Interviewer: The target is a bacterial Lrp/AsnC family transcriptional regulator.

Target sequence: MMLARRKMRLGELADKVGLSPSPCLRRVKRLEREGYIEGYRAALRRDRVGLGFSVFVGVKIDGHANERALKFEEAINIMPEVIGCHLVSGEADYFLEVVVPDLEHYQRFLVGKLLSMPIVREVRSNIAIQTLKAGAPLPLAHLA

Starting minibinder: MSKEELLKKGLKVFEKYLKKNPGVSPRKARLEKEMLEKIAKKGPEQLVMFLLIISDGNMTPEKIENMDEKIEEILNQ

Here is the predicted structure of the unmutated complex.
């Protein structure tokens, strides 16, 4: 460890001179502790990273026994192609957001991963032919 | 089948889909057609998969098991 050369962060400097972190930093740390902030991640552009094919997927499963549904949910949770999964009202049981490079990759996911599960009865696919709005911040005006 | 013949068959099926779905806006139809044209270059299986997805959307294990028959049906309608 190069102890003679250490870049000092603002919080470390504040401790050394008896200053507290800024009010903004304190508020952010509180939000993290209280669970309002789940984490931080970069917002990647799907088209620039080769993931320009998005599909919104309704899934009907066969029977709603808790154990079979939990196995389906566990399987979905480890599929990297699925970036969102919801138990929904209406005709479908689950609604997924799936992101892949192209239709060929989607077909492999659909046939090889999703329809291959015995519990899956039907899958309805809606291709996002154009993404018009994505990644908008949460609307917090009700908190004002 | 040549790529040109495949595209012609795919567009014929797409025109039938539009007639059955008059609510599809001109903008949406144009974008779907552009996607169809790109997908047709990949071959008949990809084109038929696309046409099934946009027209009905409901895929079942039975439909997948019969895909070769489905390709023949759709492209020769």
């Amino acid at each position: 460890m190069m102890l003679a050369r250490r870049k000092m962060r603002l919080g470390e400097l504040a401790d050394k001179v008896g200053l507290s972190p800024s009010p903004c930093l304190r508020r952010v740390k509180r939000l993290e502790r209280e669970g309002y902030i789940e984490g931080y991640r970069a917002a990647l552009r799907r088209d620039r990273v080769g993931l320009g094919f998005s599909v919104f997927v309704g899934v009907k499963i066969d029977g709603h026994a808790n154990e079979r549904a939990l196995k389906f949910e566990e399987a979905i949770n480890i599929m990297p192609e699925v970036i969102g999964c919801h138990l929904v009202s209406g005709e479908a049981d689950y609604f997924l957001e799936v992101v892949v490079p192209d239709l060929e990759h989607y077909q492999r996911f659909l046939v090889g991963k999703l329809l291959s599960m015995p519990i899956v009865r039907e899958v309805r696919s809606n291709i996002a032919i154009q993404t018009l709005k994505a990644g908008a911040p949460l609307p917090l005006a009700h908190l004002a | 089948m040549s790529k040109e013949e495949l595209l012609k068959k795919g567009l014929k099926v797409f025109e039938k889909y539009l007639k059955k779905n008059p609510g599809v806006s001109p903008r949406k139809a144009r974008l779907e057609k552009e996607m169809l044209e790109k997908i047709a270059k990949k071959g008949p299986e990809q084109l038929v998969m696309f046409l099934l997805i946009i027209s009905d959307g409901n895929m079942t294990p039975e439909k997948i098991e019969n895909m070769d028959e489905k390709i023949e049906e759709i492209l020769n309608q």

Designer: All structures and binding effects here are computed predictions, not experimental measurements.

Interviewer: What happens with L31V in the binder's second helix and M49N in its third?

Designer: Together they are predicted to be strongly deleterious, so the starting design remains the current lead. Leu31 lies against the target's Ile129 and Gln130, and Met49 against its Gln107. The mutant has no reliable modelled placement. Lost nonpolar surface may be responsible, but neither mutation can be singled out.

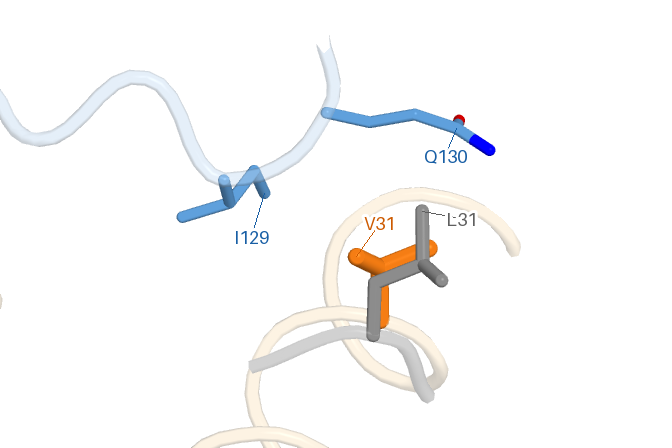
L31V near target Ile129 and Gln130, with the old side chain gray, the new one orange and target residues blue. In every panel, a dashed line is a polar contact in that particular model; a bond that most other predictions lack is treated as absent in the text.

Interviewer: And P61R, in the fourth helix?

Designer: It is predicted to bind more tightly and becomes the current lead. Proline only grazes the target, whereas arginine hydrogen-bonds to the backbone of target Leu115, Met117 and Val120. Its long reach and hydrogen-bond donors probably suit the exposed carbonyls there.

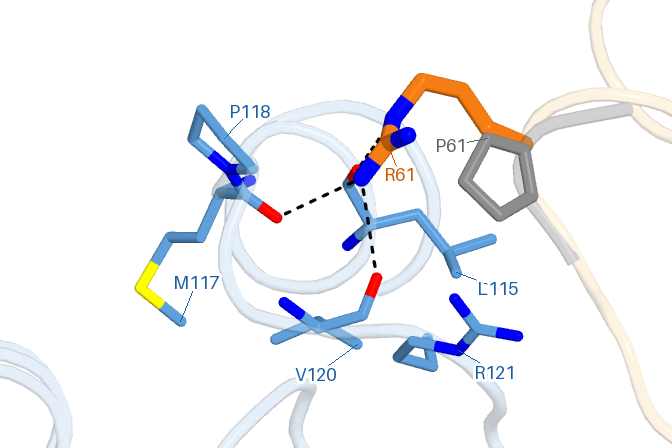
P61R with target Leu115, Met117, Val120 and neighbors.

Interviewer: What about K42R in the second helix with F50Y in the third?

Designer: The pair is predicted to be neutral and is not kept. Position 42 switches its salt bridge from target Asp102 to Glu104, while either ring at 50 rests against target Ile127. Similar chemistry seems to do similar work.

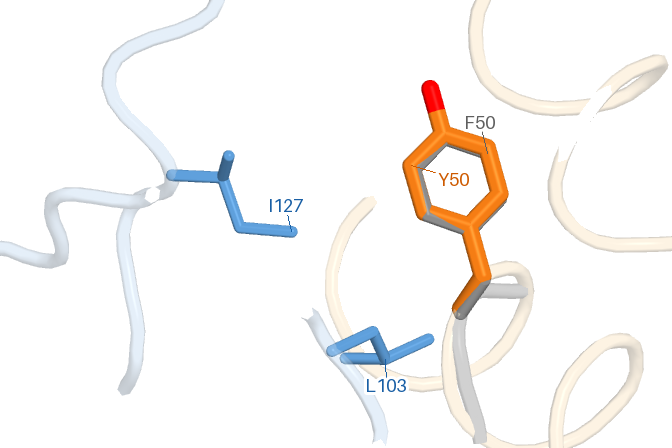
F50Y with target Leu103 and Ile127.

Interviewer: How do R27E and E32N, both in the second helix, fare?

Designer: The modelled interaction hardly changes, and the current lead stays. Position 27 loses its hydrogen bond to target Gln130, while Asn32 touches target Ile129 as glutamate does. That bond appears dispensable, though small contact gains elsewhere could compensate.

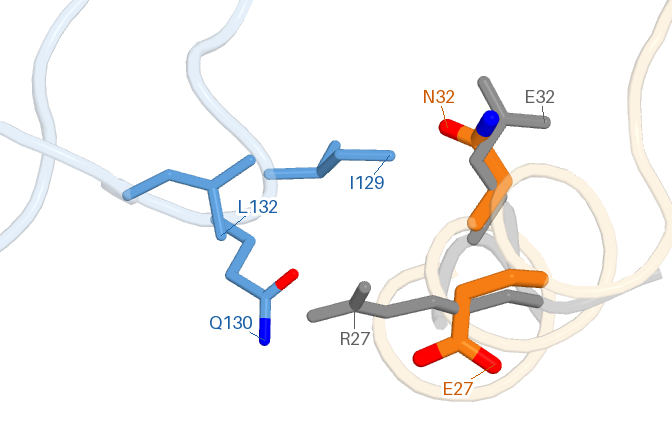
E32N and R27E with target Ile129, Gln130 and Leu132.

Interviewer: Suppose R27Y is paired with I64Y, in the fourth helix?

Designer: The modelled interaction gets weaker, so both are dropped. Tyr27 preserves the hydrogen bond to target Gln130. Ile64 contacts target Val111 and Leu115, but Tyr64 keeps only Val111. The ring may fit this nonpolar patch poorly, though the pairing leaves that uncertain.

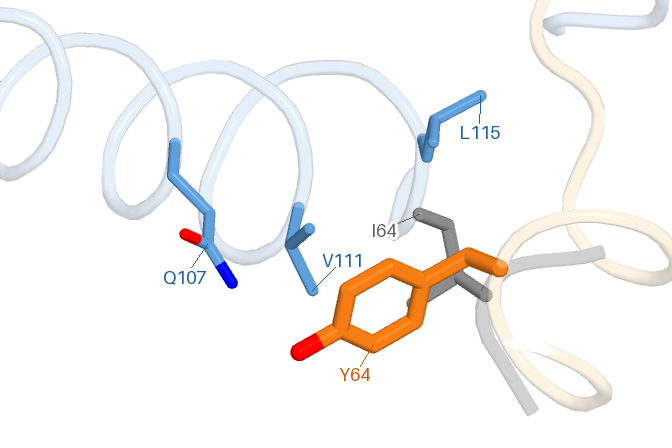
I64Y with target Gln107, Val111 and Leu115.

Interviewer: What of I53V in the third helix, with M59W in the following loop?

Designer: That design is predicted to bind more weakly and is set aside. The shorter Val53 retains target Ser125 and Ile127 but loses Tyr106. Trp59 keeps methionine's contact with target Leu110 and backbone hydrogen bond with Val123, and adds packing against Val123. Either a gap at 53 or excess bulk at 59 could be the cost.

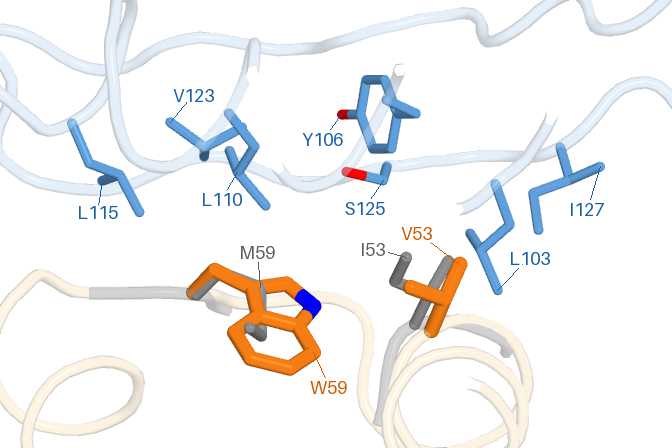
M59W and I53V with target Tyr106, Leu110, Val123 and neighbors.

Interviewer: And I53Q alone?

Designer: It is predicted to be strongly deleterious and is discarded. Isoleucine nestles against target Tyr106, Ser125 and Ile127, which glutamine merely brushes. The binder's Glu45 also loses its hydrogen bond to target Gln107. I infer that this site needs a nonpolar side chain large enough to fill it.

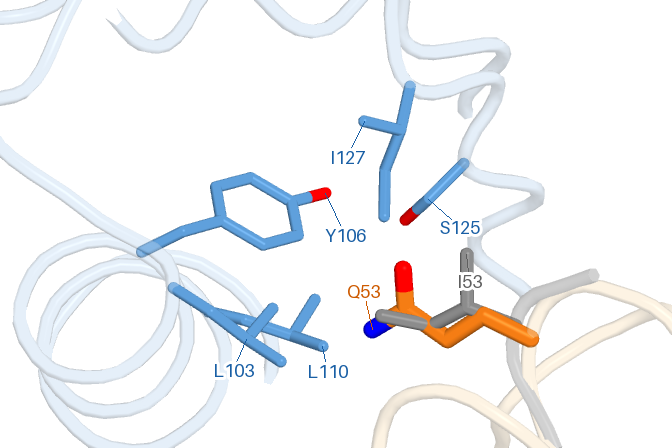
I53Q with target Tyr106, Ser125, Ile127 and neighbors.

Interviewer: What does L31I do?

Designer: It is predicted to be neutral, so leucine stays. Isoleucine, equally large and nonpolar, makes the same contacts with target Ile129 and Gln130. The binder's Met35 loses touch with target Ile127 at no evident cost.

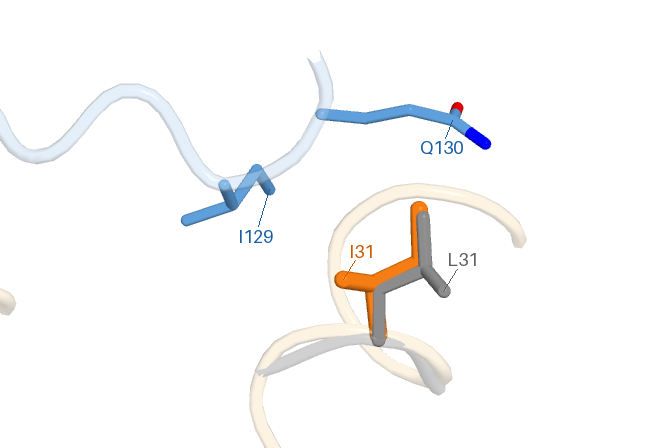
L31I with target Ile129 and Gln130.

Interviewer: How about R27K and M35E, in that same helix?

Designer: Predicted binding is about the same, and neither is kept. Lys27 still hydrogen-bonds to target Gln130. Glu35 gives up methionine's contacts with target Ile127 and Ile129 and only skims Phe53, suggesting that Met35 contributes little.

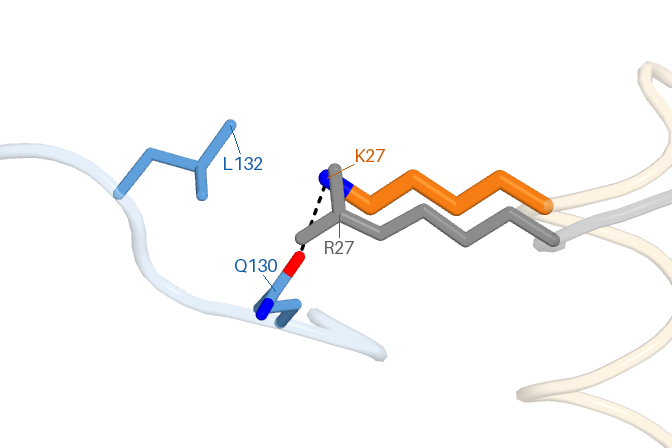
R27K with target Gln130 and Leu132.

Interviewer: What comes of E45N in the third helix and N58R in the loop?

Designer: The modelled interaction gets stronger, making this the current lead. Asn45 preserves the hydrogen bond to target Gln107. At 58, a hydrogen bond to target Glu122 becomes a salt bridge, and the arginine also lies against target Arg124 despite their like charges. The bridge may help, but so may removing a negative charge at 45.

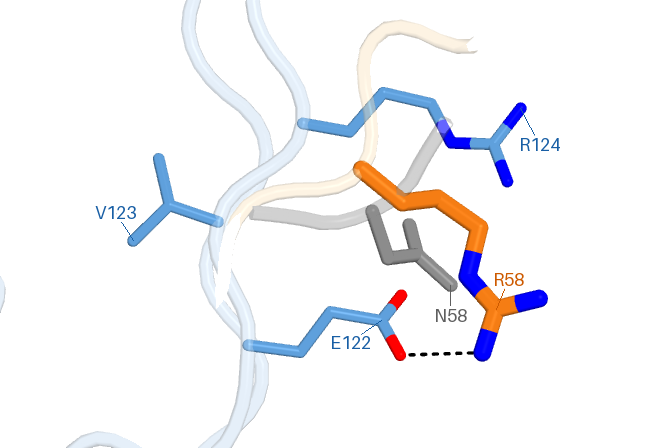
N58R with target Glu122, Val123 and Arg124.

Interviewer: And M59L with R61P?

Designer: They are predicted to be deleterious and are not carried forward. Leu59 keeps the backbone bond with target Val123 but loses Leu110. Proline gives up the hydrogen bonds to the backbone of target Leu115, Met117 and Val120. Reversing the earlier gain at 61 probably accounts for at least part of the decline.

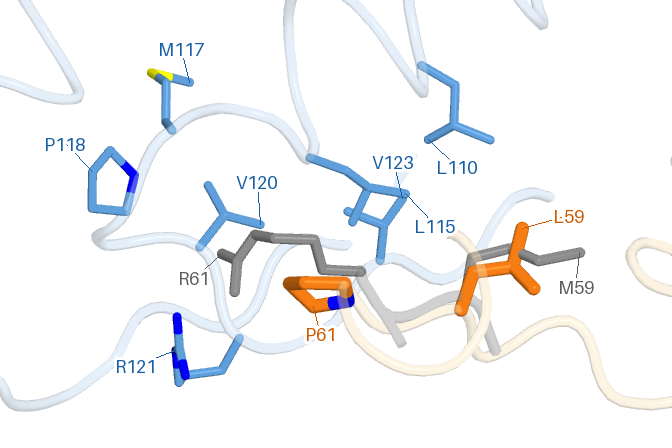
M59L and R61P with target Leu110, Leu115, Met117, Val120 and neighbors.

Interviewer: What about M49F with T60I, in the loop?

Designer: This step is predicted to be neutral, leaving the current lead in place. Phe49 extends methionine's contacts with target Leu103 and Gln107 to Tyr106 and Leu110. Ile60 leans on target Glu122, where threonine has only glancing contacts with Leu115 and Arg121. The added contacts don't explain the flat result.

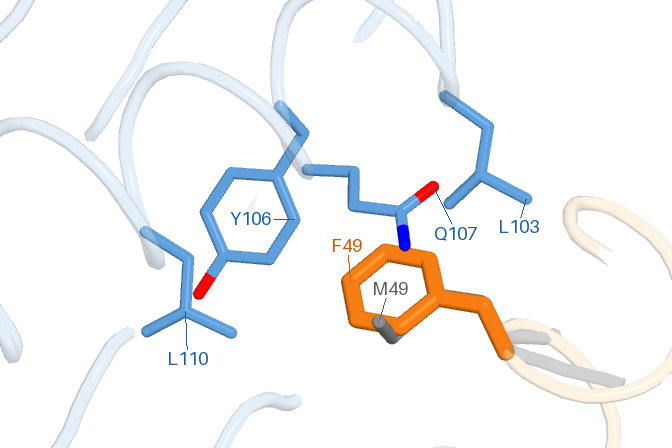
M49F with target Leu103, Tyr106, Gln107 and Leu110.

Interviewer: And M49F with M59F?

Designer: This combination is predicted to be beneficial, and both join the current lead. Phe49 again spreads across target Leu103, Tyr106, Gln107 and Leu110. Phe59 keeps methionine's contact with Leu110 and backbone bond with Val123, while the binder's Phe50 gains target Leu103. The two new rings may enclose Leu110 more snugly, but neither mutation is assessed alone.

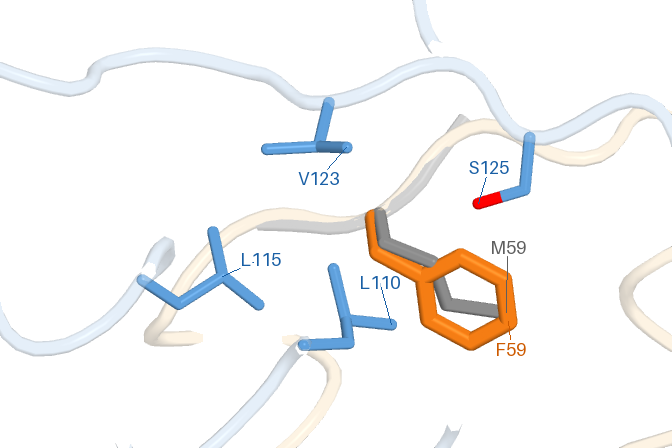
M59F with target Leu110, Leu115, Val123 and Ser125.

Interviewer: What follows from I39E, in the second helix, with F49V?

Designer: The design is predicted to bind more weakly, so it is dropped. Glu39 still touches target Leu103, but Val49 retains only Leu103 of the ring's partners. The binder's Gln46 also loses its hydrogen bonds to target Glu104 and Gln107. Valine probably underfills the site, and a charge beside Leu103 may add to the cost.

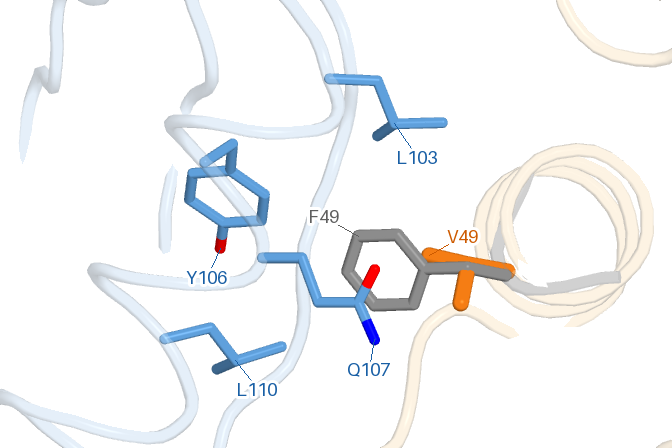
F49V with target Leu103, Tyr106, Gln107 and Leu110.

Interviewer: How do E32V and I64K compare?

Designer: The modelled interaction gets weaker, and the current lead stands. Val32 maintains contact with target Ile129. Lys64 keeps target Leu115 but loses Val111, and the binder's Arg61 no longer rests against Leu115. As with tyrosine, only part of the patch is covered, which points toward position 64 without proving it.

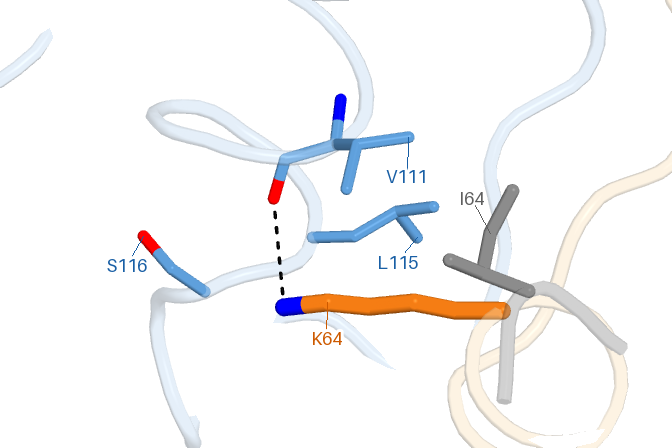
I64K with target Val111, Leu115 and Ser116.

Interviewer: What about Q46M, in the third helix, with R61K?

Designer: They are predicted to be neutral and are not adopted. Met46 trades glutamine's hydrogen bonds to target Gln107 and the Glu104 backbone for packing in the same area. Lys61 still bonds to the backbone of target Met117 and Val120, though not Leu115 or Pro118. The binder's Arg58 loses its salt bridge, so that bridge may not be essential.

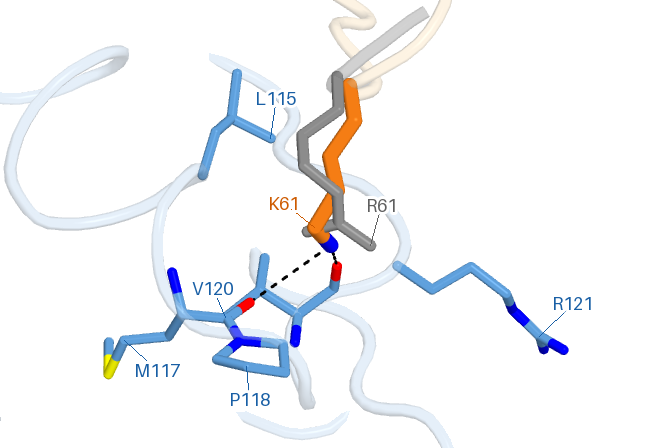
R61K with target Met117, Val120 and neighbors.

Interviewer: And Q46E with R61L?

Designer: That design is predicted to bind far more weakly and is discarded. Glu46 loses glutamine's hydrogen bonds and puts a negative charge beside target Glu104. Leu61 cannot donate side-chain hydrogen bonds to the target backbone and only grazes Leu115. Either change could hurt.

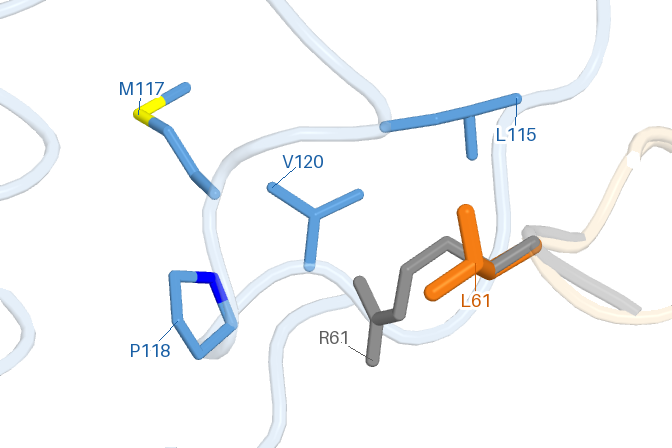
R61L with target Leu115, Met117, Pro118 and Val120.

Interviewer: What does Q46E do by itself?

Designer: It is predicted to be deleterious, though less severely, and is not kept. Glu46 again sits beside target Glu104, and the binder's Phe50 loses target Leu103. Since methionine appears tolerated without the hydrogen bonds, charge repulsion is the likelier cause. The comparison also suggests that R61L adds its own penalty in the previous step.

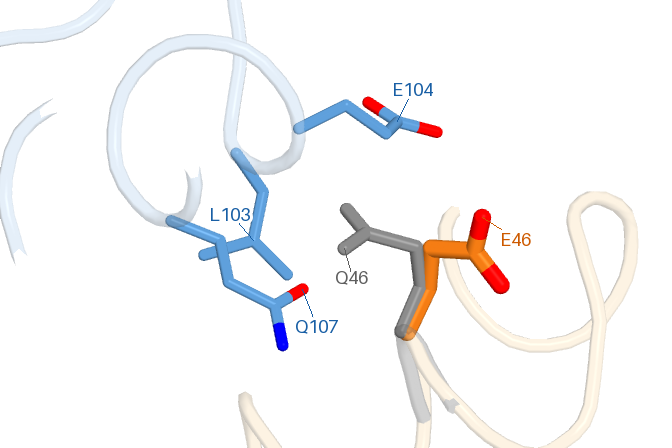
Q46E with target Leu103, Glu104 and Gln107.

Interviewer: What happens with N45D and G57R, in the loop?

Designer: The modelled interaction gets much weaker, so neither is retained. Asp45 loses the hydrogen bond to target Gln107. Arg57 keeps glycine's backbone bond with target Ser125 and adds a hydrogen bond to Asn126, but brings positive charge near Arg124, which loses its bond to the binder's Asp56 backbone. Crowding or repulsion in the loop is plausible, though Asp45 may share the blame.

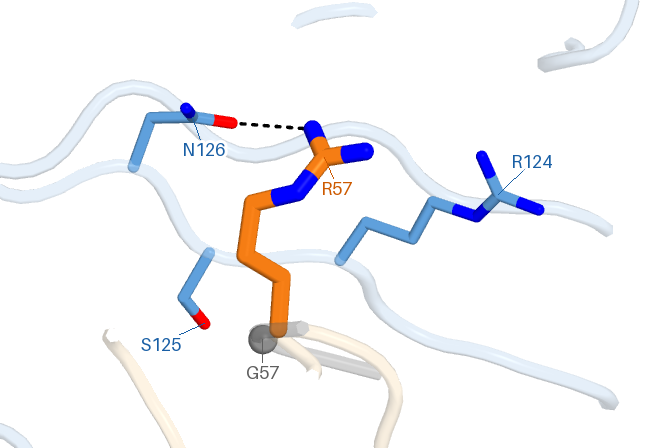
G57R with target Arg124, Ser125 and Asn126.

Interviewer: Which design comes out best overall?

Designer: The one carrying E45N, M49F, N58R, M59F and P61R. It has a confidently modelled interface and is predicted to bind far more tightly than the start.

Final sequence: MSKEELLKKGLKVFEKYLKKNPGVSPRKARLEKEMLEKIAKKGPNQLVFFLLIISDGRFTREKIENMDEKIEEILNQ

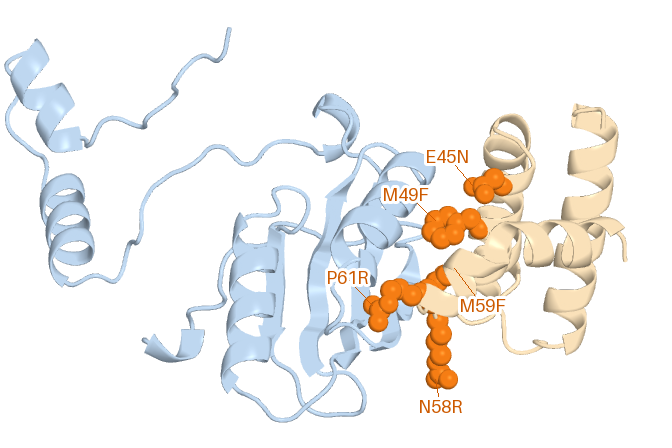
The final complex, with the target pale blue, the binder pale orange and side chains that differ from the start as orange spheres.

Interviewer: What does this target want from a binder?

Designer: The predictions favor a nonpolar core against the target's Leu103, Tyr106, Leu110 and Ile127, supplied by Ile53 and aromatic rings at binder positions 49, 50 and 59. Ile64 covers target Val111 and Leu115, and leucine or isoleucine at 31 suits target Ile129.

Around that core, they favor backbone pairing of binder Gly57 and Phe59 with target Ser125 and Val123, and a long, positive hydrogen-bond donor at 61 for the target backbone from Leu115 to Val120. Asn45 by target Gln107 and Arg58 by target Glu122 are favored as a pair, and position 46 is best left uncharged. Positions 27, 32 and 35 look more forgiving.

The clearest things to avoid are glutamine at 53, a negative charge at 46, and proline or leucine at 61. Paired mutations also argue, less firmly, against small side chains at 49, tyrosine or lysine at 64, and arginine at 57 together with aspartate at 45.